# Shaping a minibinder for an Hpt domain

The target is an Hpt domain-containing protein from Gammaproteobacteria.

Target sequence: MSVIDQEHAISLLGGHEVIYKKILQKFIDSVDAGSYSFTANDVNGDFDAVARIIHSVKGVSENVGAMKVKELAVVLDQQAKDHLTNDIISGIDGYNAAMAEACNEIRQILSL

Starting binder: MLREKVEEIIKKTKDPEEALYEVLVLLAEAPGNESPDEFDYVMDAINRIRKRIKEEEEEEEKQ

A model of the two together, with the target as the first chain:
């Protein structure tokens, strides 16, 4: 089972594979810069910032084809809306693992 | 503001595929910088651009 659903993501772009790969590169650069990362301390100390990241990941993940990340982000986003801080914290390791898998496959797609 | 940047892209860029690329790059570069309402507005704008791309593809196929 593919971690990255390239066919779905490319179809969202009207079938333009070159554009898709440019978006993947920008996504990887942002992940490497730490823009998608948060910790349990962030959840407890800057909850609104974490909620904004989670909500953004829900939309961004589908556009890059990271459908497992999207599934986790949908759950986390609802938990953030409900202010379920302990549930979000319990999900951080799963989120980080899914994101790492997605990024590894994206790097392979980009021949990095 | 992300909303203002997106609206400028849509207004200035006639090619909907180029507009889609520019908006998606903005989203990928800055997760969490905007409120959920502003982010949802931008996602809706993306869907409008995608609709235009689909319409242009269908028009070209008929020709």
């Amino acid at each position: 089972m593919s971690v990255i659903d390239q066919e779905h993501a490319i179809s969202l772009l009207g079938g333009h594979e070159v554009i898709y790969k440019k978006i993947l590169q920008k996504f990887i650069d942002s992940v490497d810069a730490g823009s998608y990362s948060f910790t349990a301390n962030d959840v407890n100390g800057d909850f609104d910032a974490v909620a904004r990241i989670i909500h953004s990941v829900k939309g961004v993940s589908e556009n890059v084809g990271a459908m497992k990340v999207k599934e986790l982000a949908v759950v986390l986003d609802q938990q953030a809306k409900d202010h379920l801080t302990n549930d979000i914290i319990s999900g951080i390791d799963g989120y980080n693992a899914a994101m790492a898998e997605a990024c590894n496959e994206i790097r392979q797609i980009l021949s990095l | 503001m992300l909303r203002e940047k997106v609206e400028e892209i849509i207004k200035k860029t006639k090619d909907p595929e180029e507009a889609l690329y520019e908006v998606l790059v903005l989203l990928a570069e800055a997760p969490g910088n905007e409120s959920p309402d502003e982010f949802d507005y931008v996602m809706d704008a993306i869907n409008r651009i995608r609709k235009r791309i689909k319409e242009e593809e269908e028009e070209e196929e008929k020709q």

Every structure and outcome here is computed rather than measured, with effects on binding judged from how the modelled interfaces score.

## 1. Positions 28 and 46

We begin with two swaps in the binder, A to V at position 28 and I to L at position 46. Predicted binding is much stronger. On the binder's second helix, A28 offered a backbone hydrogen bond to target S30. V28 bonds instead to target Y36 and rests against K26 and F27, while binder Y21 picks up target I23. Position 46, on the third helix, has no lasting contact either way, so valine's extra nonpolar surface is the likelier cause, though it isn't tested alone. This variant becomes the parent sequence, our best so far and the base for further swaps.

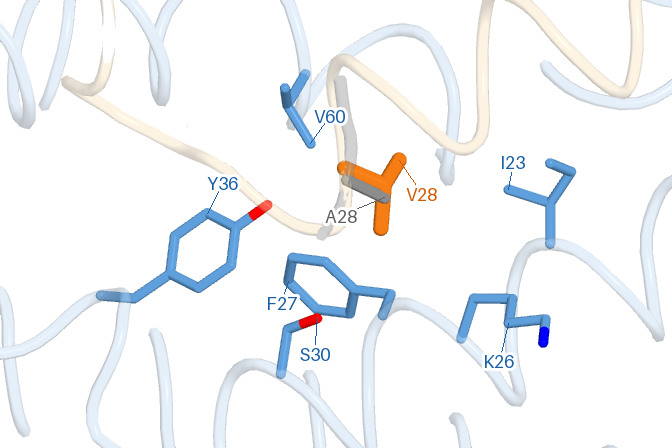
A to V at position 28 near target K26, F27, S30 and Y36, with the old side chain gray, the new one orange and target residues blue. These views use one predicted model apiece and draw its polar contacts as dashes; only those that persist from model to model count as bonds in the text.

## 2. Positions 27 and 43

Next come L to F at position 27 and M to H at position 43. This variant is predicted to bind worse. Binder L27 only grazed target Y36 and V60, whereas F27 lies against G59 and V60. Binder M43 covered target G59, but the more polar histidine merely brushes N63. Either swap could be responsible, and we keep neither.

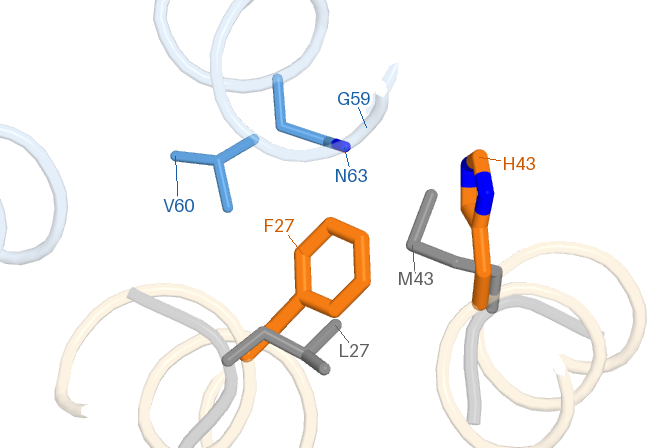
L to F at position 27 and M to H at position 43, beside target G59, V60 and N63.

## 3. Positions 17 and 20

Now try E to K at position 17 and L to F at position 20. Predicted binding is essentially unchanged. The lysine gives up glutamate's hydrogen bond to target H16 but still touches it and reaches I19. The phenylalanine meets target L13, as leucine did. This end of the binder's second helix seems tolerant, and the parent sequence stays.

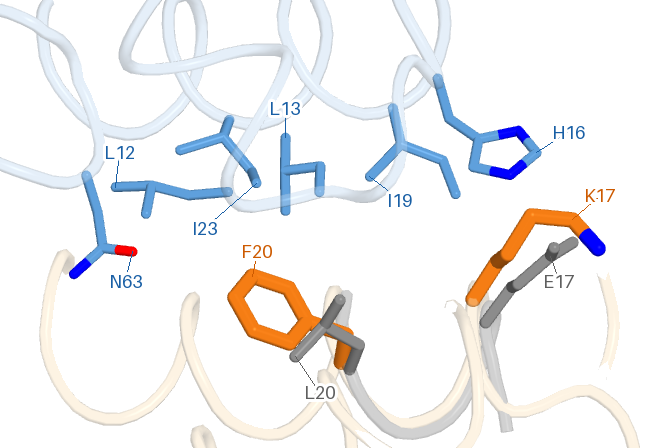
E to K at position 17 and L to F at position 20, near target L13, H16 and I19.

## 4. Positions 21 and 36

Here we have Y to P at position 21 and P to M at position 36. By the score, it is about a tie. Binder Y21 spanned target I19, K22 and I23, and proline retains only I19. On the binder's third helix, M36 adds target A51 and R52 to the existing H55 contact. Losses and gains may offset each other, and neither swap is adopted.

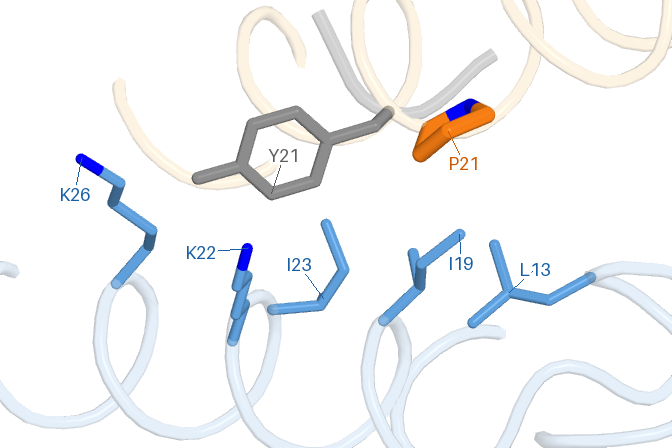
Y to P at position 21, facing target I19, K22 and I23.

## 5. Position 21

What about Y to K at position 21? Predicted binding stays about level. Lysine keeps the contact with target I19, loses I23 and brings its positive charge close to target K22. Even that costs little, suggesting the tyrosine ring is dispensable. We stay with the parent sequence.

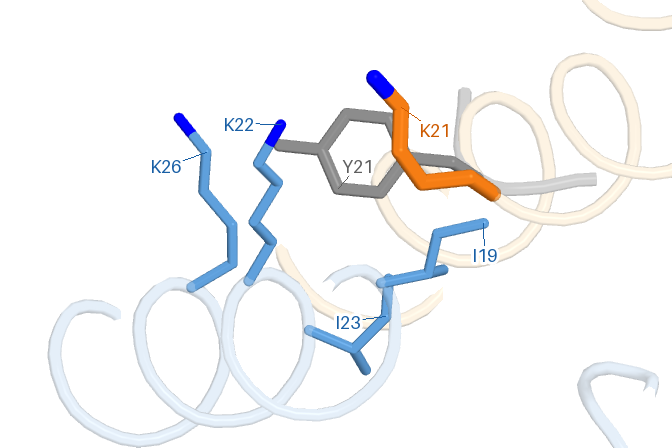
Y to K at position 21, near target I19 and K22.

## 6. Position 31

Take P to M at position 31. Predicted binding is weaker. The proline, late in the binder's second helix, sat against target S35 and Y36. Methionine reaches a largely hydrophobic patch of target I23, K26, F27 and V60. However, two backbone hydrogen bonds disappear, binder V28 to target Y36 and binder G32 to target R52. In this setting those losses may outweigh the new packing, and the swap is set aside.

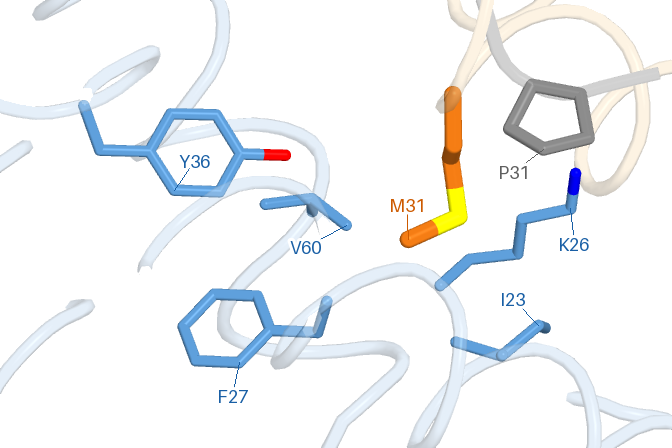
P to M at position 31 by target I23, K26, F27 and V60, with the old binder overlaid on the new pose.

## 7. Positions 29 and 31

This variant combines E to Q at position 29 with P to M at position 31. It is predicted to bind about as well as the parent sequence. Neutral glutamine cannot keep glutamate's salt bridge to target K26. Methionine now settles against target F27, S56, V57 and V60, and the same two backbone bonds vanish. Binder L27 also gains target V60, which may help compensate. Nothing is carried forward.

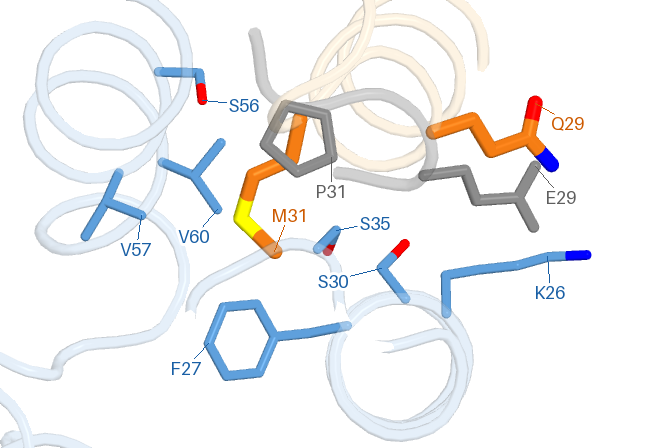
P to M at position 31 and E to Q at position 29, near target K26, F27, S56 and V60.

## 8. Positions 27 and 29

Consider L to F at position 27 with E to L at position 29. The result is a predicted loss. Binder L29 trades the salt bridge for nonpolar contact with target K26 and a backbone hydrogen bond to S30. The new ring at 27 again covers target G59 and V60, while binder F39 loses V60. We drop both swaps.

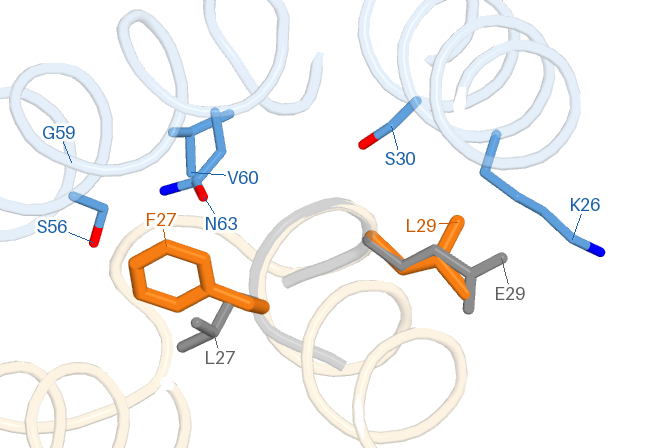
L to F at position 27 and E to L at position 29, near target K26, S30, G59 and V60.

## 9. Position 27

Now look at L to F at position 27 alone. Predicted binding is reduced. The ring contacts target V60, and binder F39 again loses it. All three variants carrying this swap fall behind, so the ring may crowd a surface that the third helix already covers. Leucine stays.

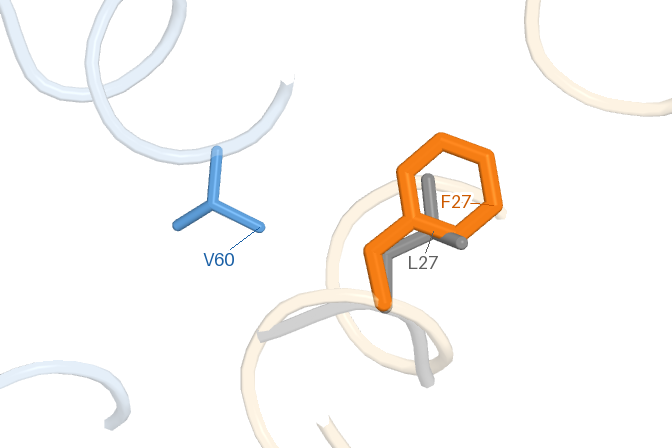
L to F at position 27, beside target V60.

## 10. Positions 21 and 31

We pair Y to P at position 21 with P to M at position 31. Predicted binding is improved. The binder shifts on the target. P21 touches target H16 instead of tyrosine's I19, K22 and I23, and M31 lies against target I23, K26, F27 and V60. Binder V28 takes over target I23 from L24, which moves to I19, and binder E17 leaves target H16.

Methionine alone was a predicted loss, so the combination matters. Perhaps replacing the bulky tyrosine with proline lets the helix settle where methionine is useful. This becomes the parent sequence.

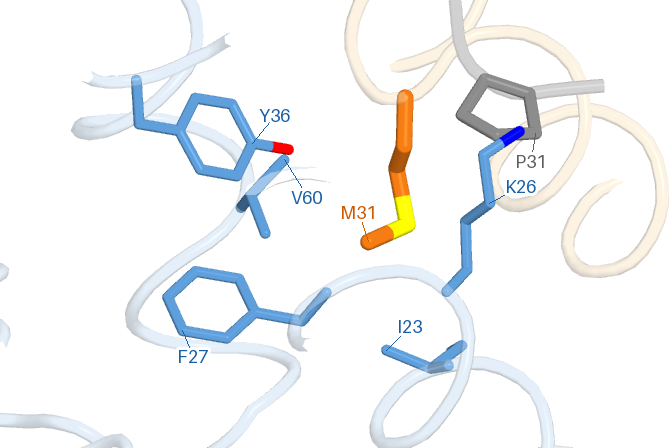
P to M at position 31 by target I23, K26, F27 and V60, with the earlier binder superimposed on the new pose.

## 11. Positions 31 and 32

Next are M to S at position 31 and G to E at position 32. This variant is inferior by the score. The binder moves again, with S31 hydrogen bonding to target Y36, E32 to target S30, and both backbones to target R52. Glycine had only skimmed the surface, but these polar gains apparently cannot replace methionine's hydrophobic contacts. The parent sequence stands.

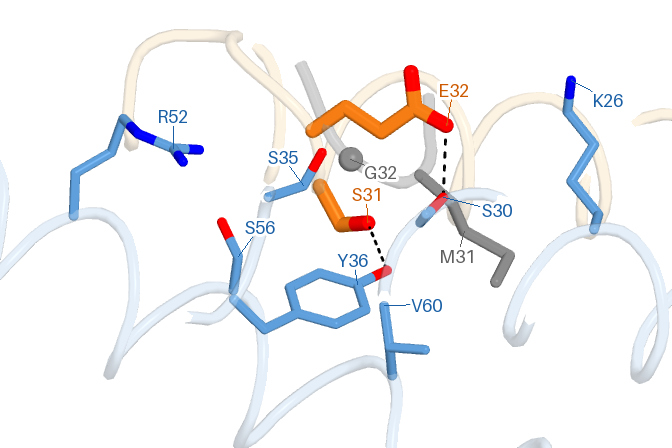
M to S at position 31 and G to E at position 32, near target S30, Y36 and R52.

## 12. Position 24

Suppose we swap L to F at position 24. The variant is predicted to bind far worse. Binder L24, midway along the second helix, sat against target L13 and I19. With phenylalanine there is no reliable placement of the binder, so we cannot read new contacts. The ring may be too large for this spot, and we discard it.

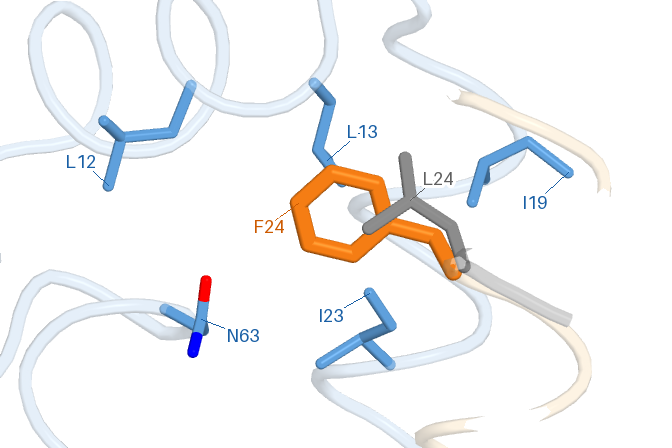
L to F at position 24, with target L13, I19 and I23.

## 13. Positions 24 and 27

Now come L to M at position 24 and L to Y at position 27. Predicted binding is much weaker. The leucines touched target L13 and I19, and target N63, respectively, but the new binding position is uncertain. A ring at 27 has fared poorly before, though we cannot separate the two swaps. Neither is kept.

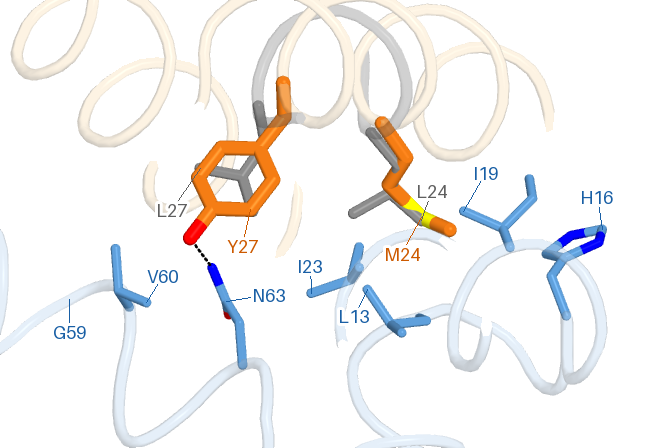
L to M at position 24 and L to Y at position 27, with target L13, I19 and N63.

## 14. Positions 27 and 29

Try L to Q at position 27 and E to H at position 29. We see a large predicted loss, with no dependable model of the complex. In the parent sequence, which we keep, E29 only grazes target K26, while L27 rests against target N63. Losing leucine's nonpolar surface is a plausible cause, but an unproven one.

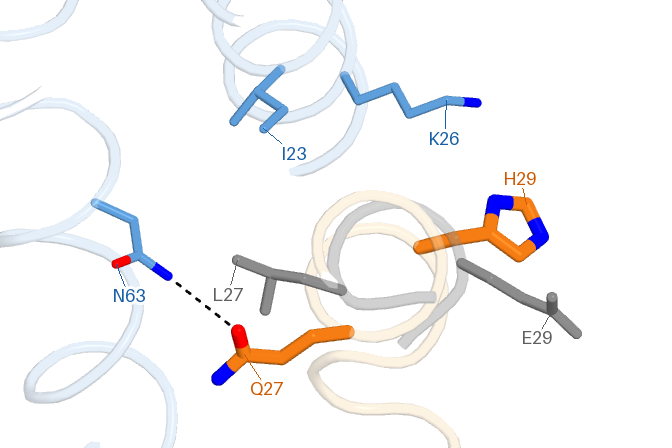
L to Q at position 27 and E to H at position 29, with target K26 and N63.

## 15. Positions 24 and 50

Here the swaps are L to D at position 24 and R to A at position 50. Predicted binding is sharply reduced, and the binder's placement is unresolved. Aspartate would put a charge beside hydrophobic target L13 and I19. On the third helix, alanine cannot make arginine's hydrogen bonds to target N63 and the backbone of L12. Either could be costly, and both are dropped.

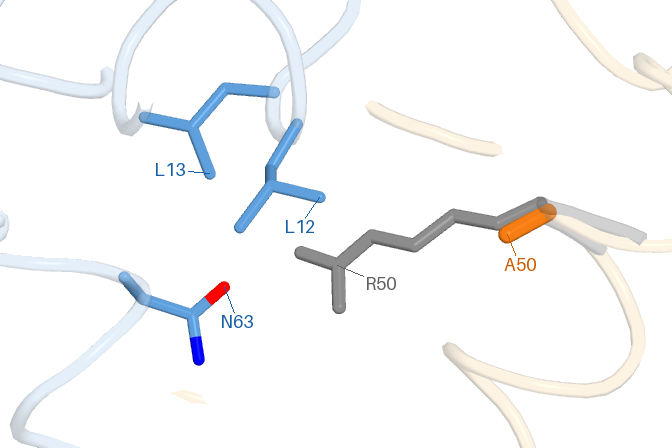
R to A at position 50 near target L12 and N63, with the variant laid onto the earlier design's pose.

## 16. Position 24

Consider L to A at position 24. This variant is predicted to bind better. Where leucine pressed against target L13 and I19, alanine only brushes them and I23, and neighbouring binder V25 gains target I19. A small side chain may let the helices sit together more comfortably, which also fits the phenylalanine result. This is our new parent sequence.

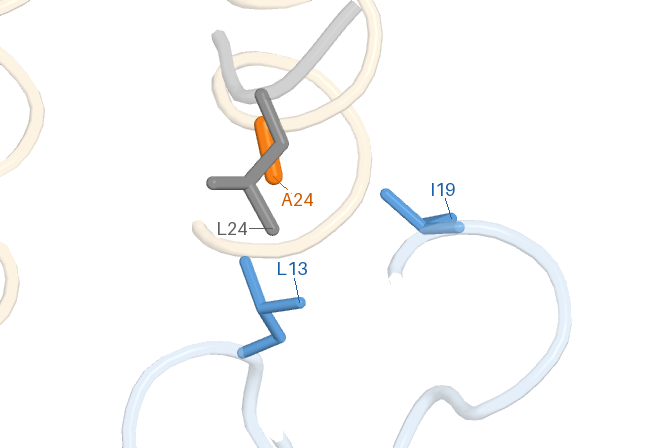
L to A at position 24, beside target L13 and I19.

## 17. Positions 31 and 32

We turn to M to A at position 31 and G to E at position 32. Predicted binding is far weaker. Neither new residue holds a lasting contact, and the binder shifts, with V25, L27 and V28 losing target I19, N63 and I23, respectively. Methionine probably anchors this arrangement, although both variants that remove it also introduce E32. We keep the parent sequence.

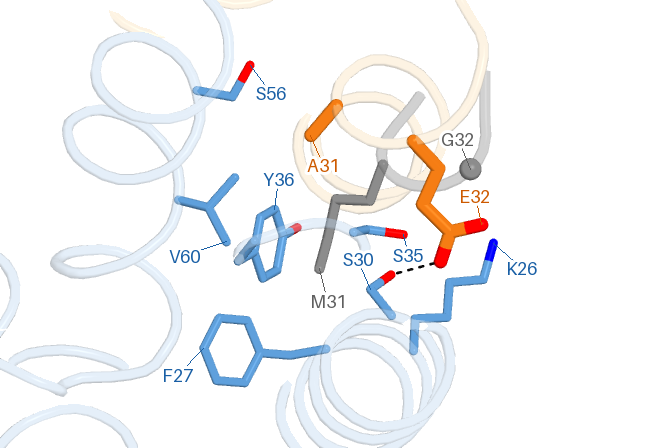
M to A at position 31 and G to E at position 32, near target K26, F27 and V60.

## What the predictions favor

The best design is variant 16, with a confidently modelled interface and far stronger predicted binding than the start. It carries Y to P at position 21, L to A at position 24, A to V at position 28, P to M at position 31 and I to L at position 46.

Final binder: MLREKVEEIIKKTKDPEEALPEVAVLLVEAMGNESPDEFDYVMDALNRIRKRIKEEEEEEEKQ

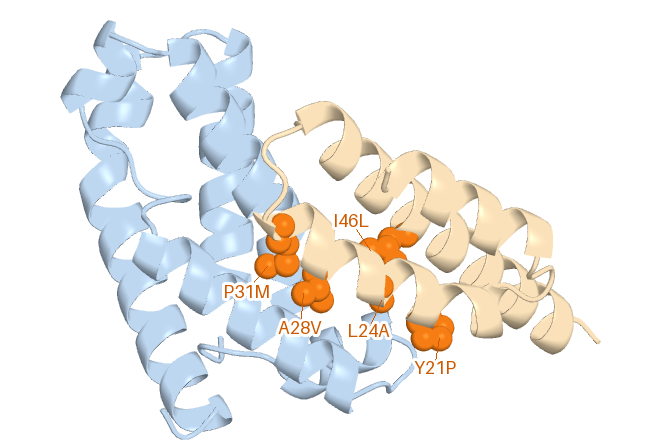
The final complex, with the target pale blue, the binder pale orange and side chains that differ from the start as orange spheres.

The predictions favor a nonpolar face on the binder's second helix, sized to fit. That means valine at 28 against target K22, I23 and K26, and methionine at 31 against target I23, K26, F27 and V60, provided proline accompanies it at 21. Position 24 does best small, and 27 as leucine.

On the binder's third helix, F39 covers target S56 and V60, and M43 covers G59. Polar contacts flank them, with binder D40 engaging target R52 and H55, and binder R50 engaging target L12 and N63. None of these four is swapped alone, so their individual worth is inferred.

The predictions argue against aromatic rings at 24 or 27 and, less certainly, against a charge at 24, losing binder R50, or shrinking 31 while adding glutamate at 32.